User: The target is a bacterial ribosomal protein L11 methyltransferase-like protein.

Target sequence: MAKSIKYNNDNISKYFKENRVRWDQFYKSEKEVIEKAWPQGNPKVLDIGCGCAGLGLALKERFDHNNYIGIEINAQAATIAKEIYPGALIIEEDFLLLNHPSIQENSFDIVFSLSCIDWQLNFEILLQKAWSMVKEDGFFIASFRITNSETVNDIKKSYQYINYEGLSEGEIAPYVILNSKELIHHFEKLGAGDIFAYGYYGAPSKTARAPYDQLCFGVLAVKKPKKEITQFKREFLLPDEIRQAMTSLF

Starting minibinder: SRFKNDEELFDYLDELLQELQPEDHDEMNAINLAMAEAKNKGERAKVKKRFRALKDGASPEEQATMKEILEALVDYGVDVFEELLAEM

Backbone model:
Amino acid sequence: MAKSIKYNNDNISKYFKENRVRWDQFYKSEKEVIEKAWPQGNPKVLDIGCGCAGLGLALKERFDHNNYIGIEINAQAATIAKEIYPGALIIEEDFLLLNHPSIQENSFDIVFSLSCIDWQLNFEILLQKAWSMVKEDGFFIASFRITNSETVNDIKKSYQYINYEGLSEGEIAPYVILNSKELIHHFEKLGAGDIFAYGYYGAPSKTARAPYDQLCFGVLAVKKPKKEITQFKREFLLPDEIRQAMTSLF
Amino acid sequence: SRFKNDEELFDYLDELLQELQPEDHDEMNAINLAMAEAKNKGERAKVKKRFRALKDGASPEEQATMKEILEALVDYGVDVFEELLAEM
Repeated sequence: MAKSIKYNNDNISKYFKENRVRWDQFYKSEKEVIEKAWPQGNPKVLDIGCGCAGLGLALKERFDHNNYIGIEINAQAATIAKEIYPGALIIEEDFLLLNHPSIQENSFDIVFSLSCIDWQLNFEILLQKAWSMVKEDGFFIASFRITNSETVNDIKKSYQYINYEGLSEGEIAPYVILNSKELIHHFEKLGAGDIFAYGYYGAPSKTARAPYDQLCFGVLAVKKPKKEITQFKREFLLPDEIRQAMTSLF
Repeated sequence: SRFKNDEELFDYLDELLQELQPEDHDEMNAINLAMAEAKNKGERAKVKKRFRALKDGASPEEQATMKEILEALVDYGVDVFEELLAEM
């Protein structure tokens, strides 16, 4: 029984360690937006902040996809990614500082930033660089914490504990929350085309210290249009108040 | 056990974890990993403290889901999770 119990614990640990490596383990908001944006063929994909590259494996499972590059600054996560997805190119670098021959402007059909850009105080710089990687007719797909209240991009006012041992202690990271109208304006300034969004209300993470009790957790797929296209779709499956704010200026 | 094999358990856990808000899902996953890997009573105590923080801030609906996740693991014979279940 001791050998059997150890074997079961190893598989249990593996299950939790490699969570979000299968398509059905991704959130409805992520899956709906990805399926909406997914082109025919074998698109060239860049995954910024890829973690263990679980998204790459999920895309392989769902779409028979094999053209995936992941970028991950955390050495442990990047090591795991190389182990579980050995066919992918995994680059252990800070995307903002990256200068790598495989990462060229205007060369990716889809660029992902799931649970990555909303942890960056340098949100606008990251957004600009990520957008520059998307080719015409390609998509930028990213997750955001959205509010109709003021943007909070200040680690003193909104942060989350990471690598903690108990409540309210340990290392912290920025917990970026973006105003809905400002978020759309950022993309419009970049020259965004069609935007598809799916999101829902929820409470902030229990280990976060944020100024709001309710947030919209949204995933946006934002198309880079061909030059000269001037009419664009907005398909927002979002809570009514967020959707209205994101569309009311027009 | 309600589950014949790892696959049946993992399919059930996938469904339950999807009922949690995304960031609570991530935290619950990290807690369960830490508990499964804990080597001694001291490490388990740290995980229990982390779990209390998540649980105490969760809605009644999320707490019910967390309880069912832990009950499924215990039912499958992963006895270390009894210590987390006891915090409920």

Expert: All structures and mutation effects here are inferred from computed predictions, not measured.

User: Does predicted binding rise after N32A?

Expert: No, it stays about flat. Binder Asn32, in helix 2, rests against target Phe16, and alanine keeps that contact, so the amide seems to add little here. The starting design remains the reference.

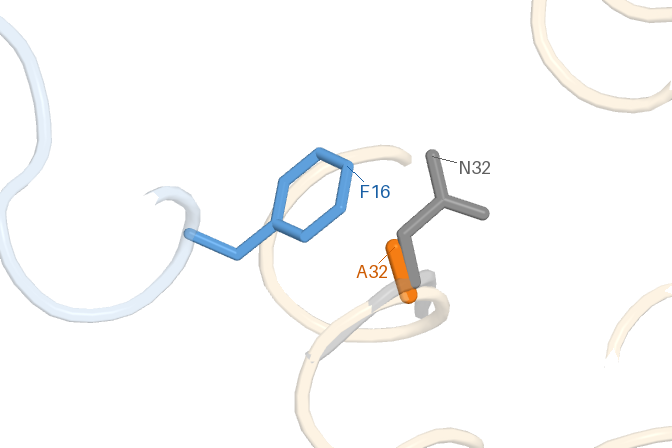
N32A beside target Phe16, with the old side chain gray, the new one orange and the target blue. Each close-up shows one of several predicted models, with close polar atoms joined by dashes; the text goes by what most predictions agree on, which may be fewer bonds.

User: Weaker or stronger: the binder with N29V?

Expert: Stronger, by prediction. In helix 2, Asn29 hydrogen-bonds to the backbone of target Phe16 and lies against Phe16 and Asn19. Valine gives up the bond but still touches both, suggesting that a compact nonpolar group suits this spot beside the ring. This becomes the reference.

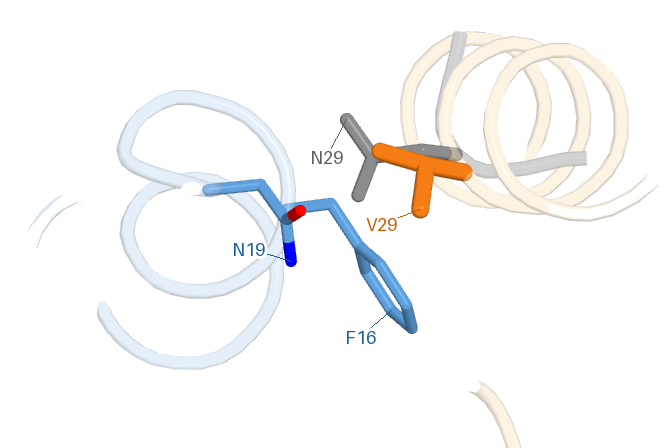
N29V with target Phe16 and Asn19.

User: Evaluate L13G, Q18E, E23M and F81Y together: better, worse or equivalent?

Expert: A far worse predicted binder, with no reliable placement on the target. In the reference, helix 2's Glu23 forms a salt bridge with target Arg145 and hydrogen-bonds to Tyr175 and the Ser205 backbone, which methionine cannot reproduce. Glycine also removes the helix 1 side chain touching target Tyr15, so either could contribute.

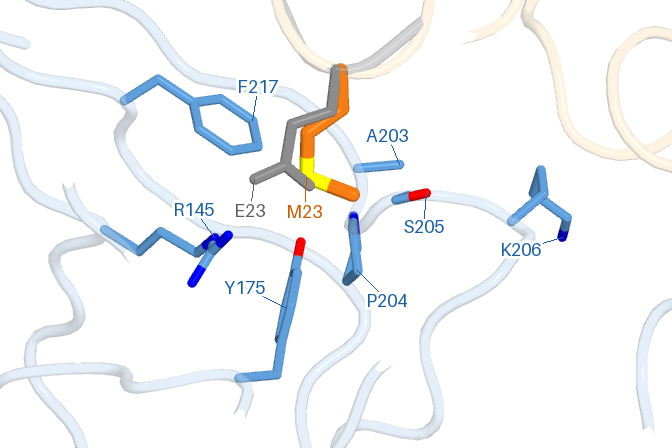
E23M laid onto the reference pose, near target Arg145, Tyr175 and Ser205.

User: Do you estimate that D6Q, A53S, L54R and G57P improve, impair or maintain binding?

Expert: They likely impair it. In helix 1, Gln6 keeps aspartate's hydrogen bond to target Asn11. In helix 3, Ser53 trades contact with target Leu167 for a backbone bond to Lys206, and binder Lys46 loses its salt bridge to target Glu165. Pro57 may disturb that helix, but no mutation is isolated.

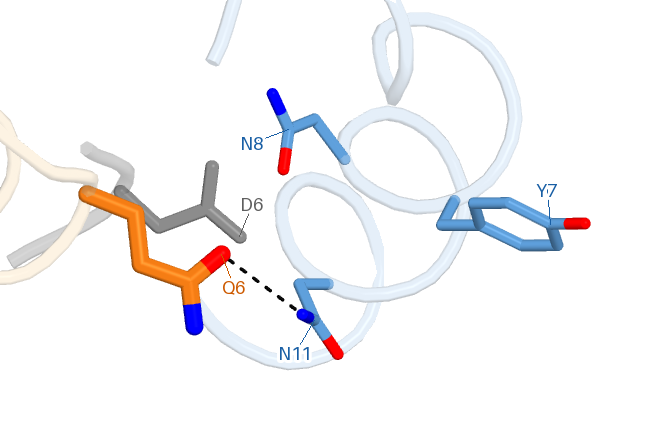
D6Q with target Tyr7, Asn8 and Asn11.

User: Good or bad for binding: L17F, P22V, V29S and R50W?

Expert: Very bad, in a prediction that yields no dependable complex. Binder Pro22, at the start of helix 2, normally nestles against target Tyr27, Tyr200 and Phe217. Replacing its rigid ring may loosen that fit, while serine takes away Val29's nonpolar surface.

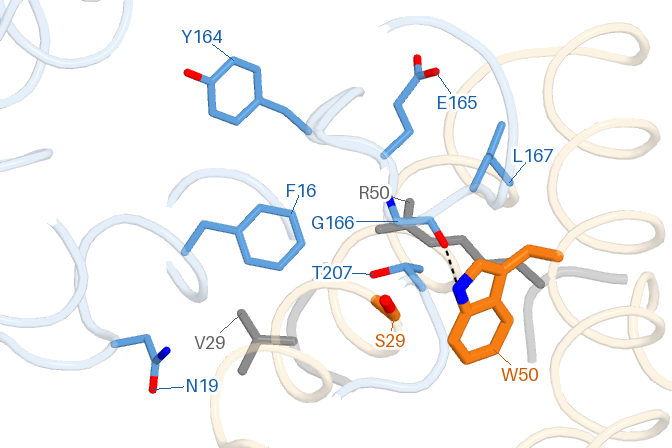
R50W and V29S with target Phe16, Asn19 and Tyr164.

User: Does predicted binding rise after L9D, E23L, H25T and V29H?

Expert: No, it falls sharply, and the binder's position becomes uncertain. Leucine cannot make Glu23's polar bonds, and threonine removes the helix 2 histidine ring that meets target Tyr27. The blame cannot be apportioned.

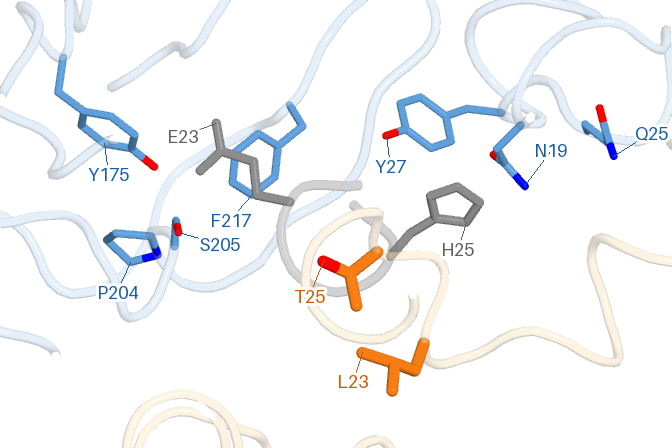
E23L and H25T laid onto the reference pose, near target Tyr27 and Tyr175.

User: Weaker or stronger with F10L, E23D, L33A and R50Q?

Expert: Much weaker, as modelled. Asp23 keeps the charge and the bond to target Tyr175 but loses Arg145 and Ser205, probably because it is too short. The smaller Leu10 in helix 1 loses target Ile12, and Ala33 in helix 2 loses Ser13 and Lys17.

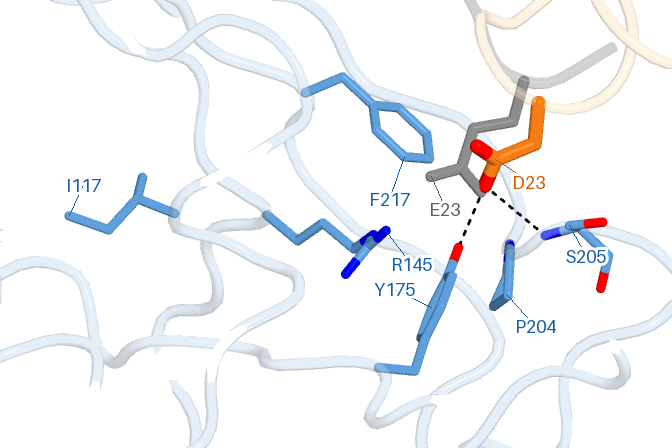
E23D with target Arg145, Tyr175 and Ser205.

User: Evaluate D14N, V29E, K46L and R50F: better, worse or equivalent?

Expert: Predicted to be far worse, without a trustworthy pose. Helix 1's Asp14 hydrogen-bonds to target Tyr15 and Gln25 and pairs with Arg22. Neutral asparagine cannot form that salt bridge, and Glu29 would put a charge beside target Phe16; both are plausible costs.

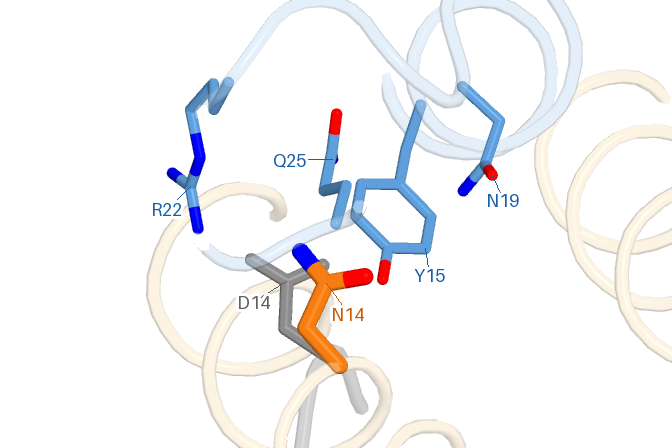
D14N laid onto the reference pose, near target Tyr15, Arg22 and Gln25.

User: Would Q18Y, P22I, D26W and V29L improve, impair or maintain binding?

Expert: They likely impair it. Tyr18 in helix 1 spreads over target Gln25, Phe26 and Tyr27, and Leu29 keeps valine's partners. But Ile22 and Trp26 lose the hydrogen bonds their predecessors made to Tyr27, and binder Glu23 loses its bond to target Ser205. Added packing apparently does not compensate.

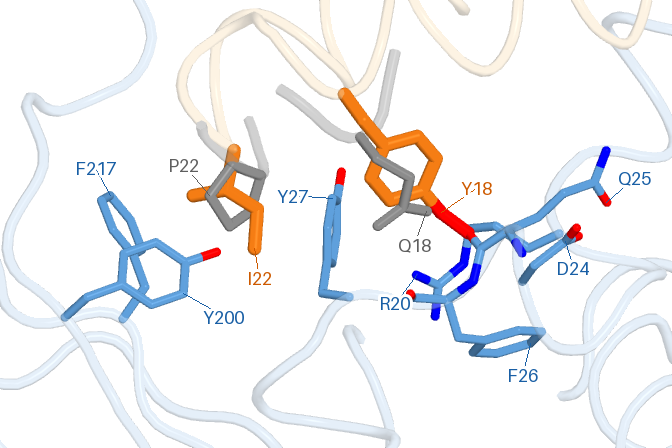
Q18Y and P22I with target Phe26, Tyr27 and Tyr200.

User: Good or bad for binding: L9I, D14Q, E23K and E27V?

Expert: Predicted to be very bad, with no clear binding position. Lys23 would bring a positive charge toward target Arg145, Gln14 cannot form the salt bridge to Arg22, and valine cannot supply binder Glu27's hydrogen bond to target Tyr164.

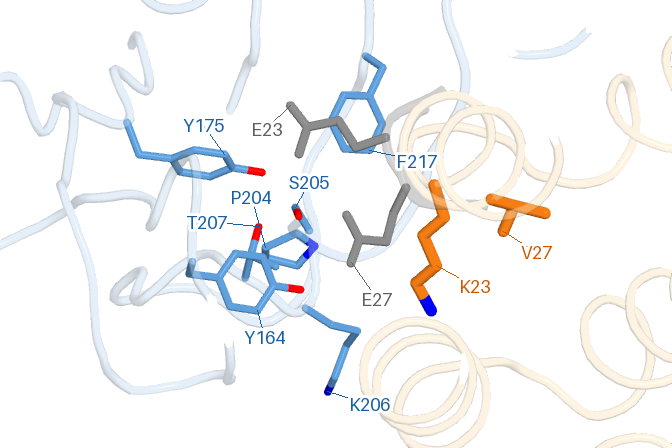
E23K and E27V laid onto the reference pose, near target Tyr164 and Tyr175.

User: Does predicted binding rise after L17M, E23Q, A36S and F81Y?

Expert: No, it falls a long way. Gln23 has glutamate's length without its charge, and bonds to the target Ala203 backbone instead of Arg145, Tyr175 and Ser205. Neighboring binder residues Gln21 and Pro22 lose hydrogen bonds too. The other mutated positions keep or gain contacts, which points toward the missing charge without proving it.

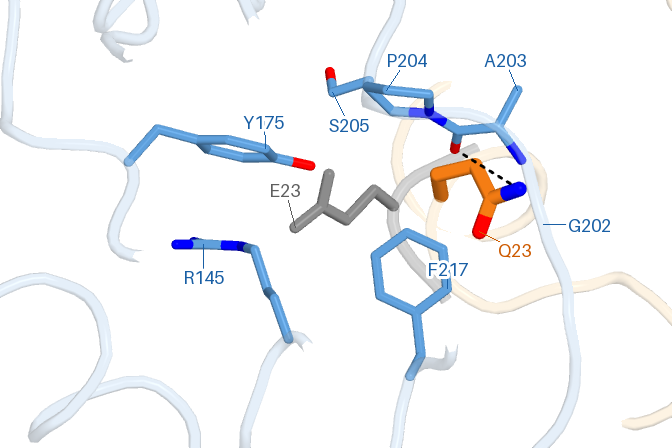
E23Q with target Arg145, Tyr175 and Ala203.

User: Weaker or stronger with D6H, E23L, H25F and A36E?

Expert: Far weaker in the prediction, and no pose is convincing. Leucine again removes Glu23's polar bonds. Glu36 may also crowd the spot where a small helix 2 alanine meets target Ser13.

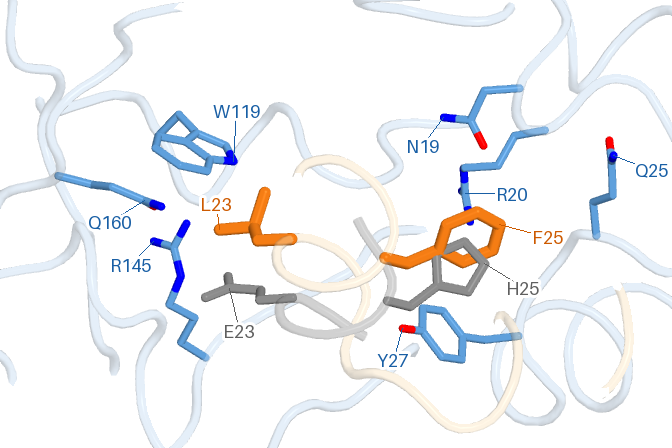
E23L and H25F with target Tyr27 and Arg145.

User: Evaluate F10L, E27T, G77T and V80H: better, worse or equivalent?

Expert: A far worse predicted binder, with no settled pose even though Glu23 is intact. Leucine shrinks the Phe10 surface covering target Ile12 and Tyr15. Threonine may also strain the loop where binder Gly77 makes a backbone bond to target Ser4.

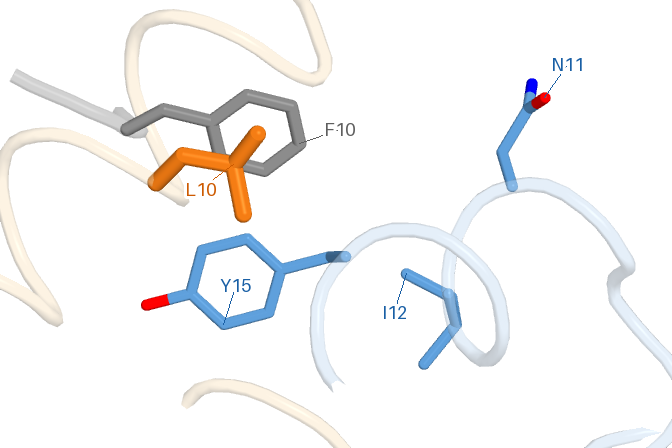
F10L with target Asn11, Ile12 and Tyr15.

User: Would N32A, on the current reference, improve, impair or maintain binding?

Expert: It likely impairs it, although it was neutral before Val29 was present. Ala32 still touches target Phe16, and binder Leu17 gains contact with target Tyr15, so the contacts do not explain the drop.

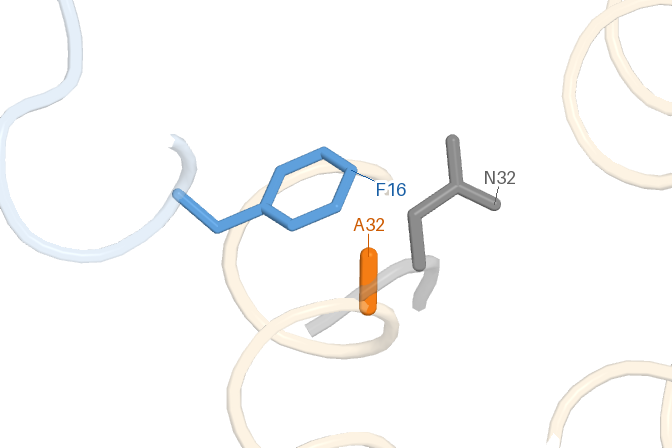
N32A beside target Phe16.

User: Good or bad for binding: Q18F, P22I, V29F and F81T?

Expert: Very bad, as computed. Phe18 loses glutamine's hydrogen bonds to the target backbone, Ile22 loses target Phe217, and Thr81 in helix 5 loses Ile12. Phe29 reaches target Tyr15 while binder Asp14 stops packing there, so its bulk may be disruptive.

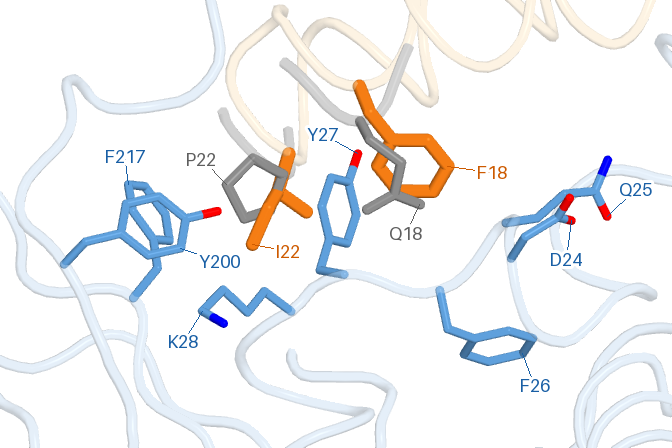
Q18F and P22I with target Gln25, Tyr27 and Phe217.

User: Does predicted binding rise after L16A, L17F, N32A and L33E?

Expert: Yes, it rises. Leu17 in helix 1 only grazed the target, whereas Phe17 settles against target Phe16. Glu33 keeps leucine's contacts with Phe16 and Lys17, its charge plausibly suiting the lysine, while binder Glu37 gains a bond to target Ser13. Ala32 still meets Phe16, and Ala16 makes no lasting contact. Credit cannot be divided, and all four join the reference.

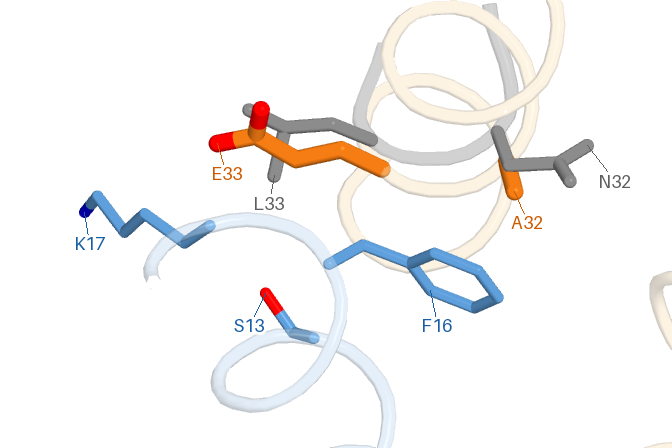
L33E and N32A with target Ser13, Phe16 and Lys17.

User: Weaker or stronger with Q21S, D24N, A45D and D79E?

Expert: Stronger, by prediction. In the loop before helix 2, Ser21 touches target Phe217 in place of glutamine's Gly202 and Ala203. Binder Asn24 gives up the salt bridge to target Lys206, and Asp45 and Glu79 have no steady partners. Binder Arg50 gains a bond to the target Tyr164 backbone, but the contacts do not clearly explain the gain. This becomes the reference.

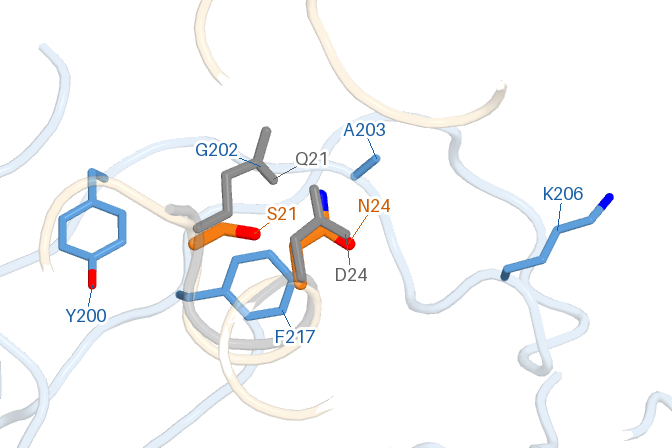
Q21S and D24N with target Ala203, Lys206 and Phe217.

User: Evaluate D14I, E19Y, L20M and R50L: better, worse or equivalent?

Expert: Predicted to be far worse, with no credible placement. The mutations remove the charges through which binder Asp14 pairs with target Arg22 and binder Glu19 with target Lys28. Leucine also cannot make Arg50's bond to target Tyr164.

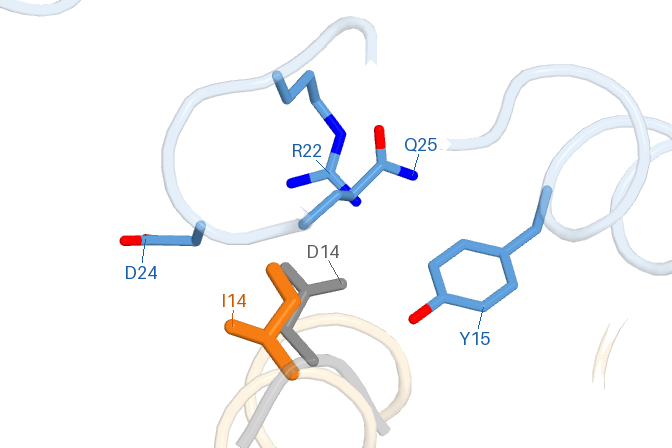
D14I laid onto the reference pose, near target Tyr15, Arg22 and Asp24.

User: Which design is best overall, and what does this target want?

Expert: The best carries L16A, L17F, Q21S, D24N, N29V, N32A, L33E, A45D and D79E. Its modelled interface is confident, and its predicted binding is far better than the start's.

Final sequence: SRFKNDEELFDYLDEAFQELSPENHDEMVAIAEAMAEAKNKGERDKVKKRFRALKDGASPEEQATMKEILEALVDYGVEVFEELLAEM

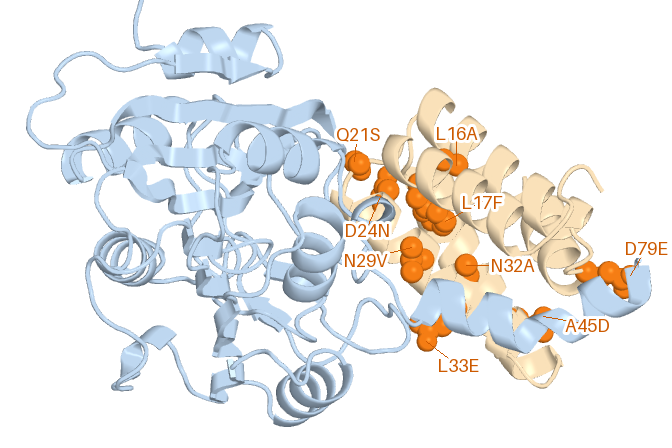
The final complex, with the target pale blue, the binder pale orange and side chains that differ from the start as orange spheres.

The predictions favor a binder whose first two helices carry most of the interface. Binder Glu23 offers both charge and reach to target Arg145, Tyr175 and Ser205, and Asp14 pairs with target Arg22. Binder Pro22 fits against target Tyr27, Tyr200 and Phe217, while Phe10 covers Ile12 and Tyr15. Around target Phe16, the predictions favor a compact Val29, the only gain traced to a single mutation, accompanied by Phe17 and by Glu33 near target Lys17.

They disfavor replacing binder Phe10, Asp14, Pro22 or Glu23, even conservatively, and putting larger or polar side chains at position 29. Those warnings come from combined mutations, so each position's share remains uncertain.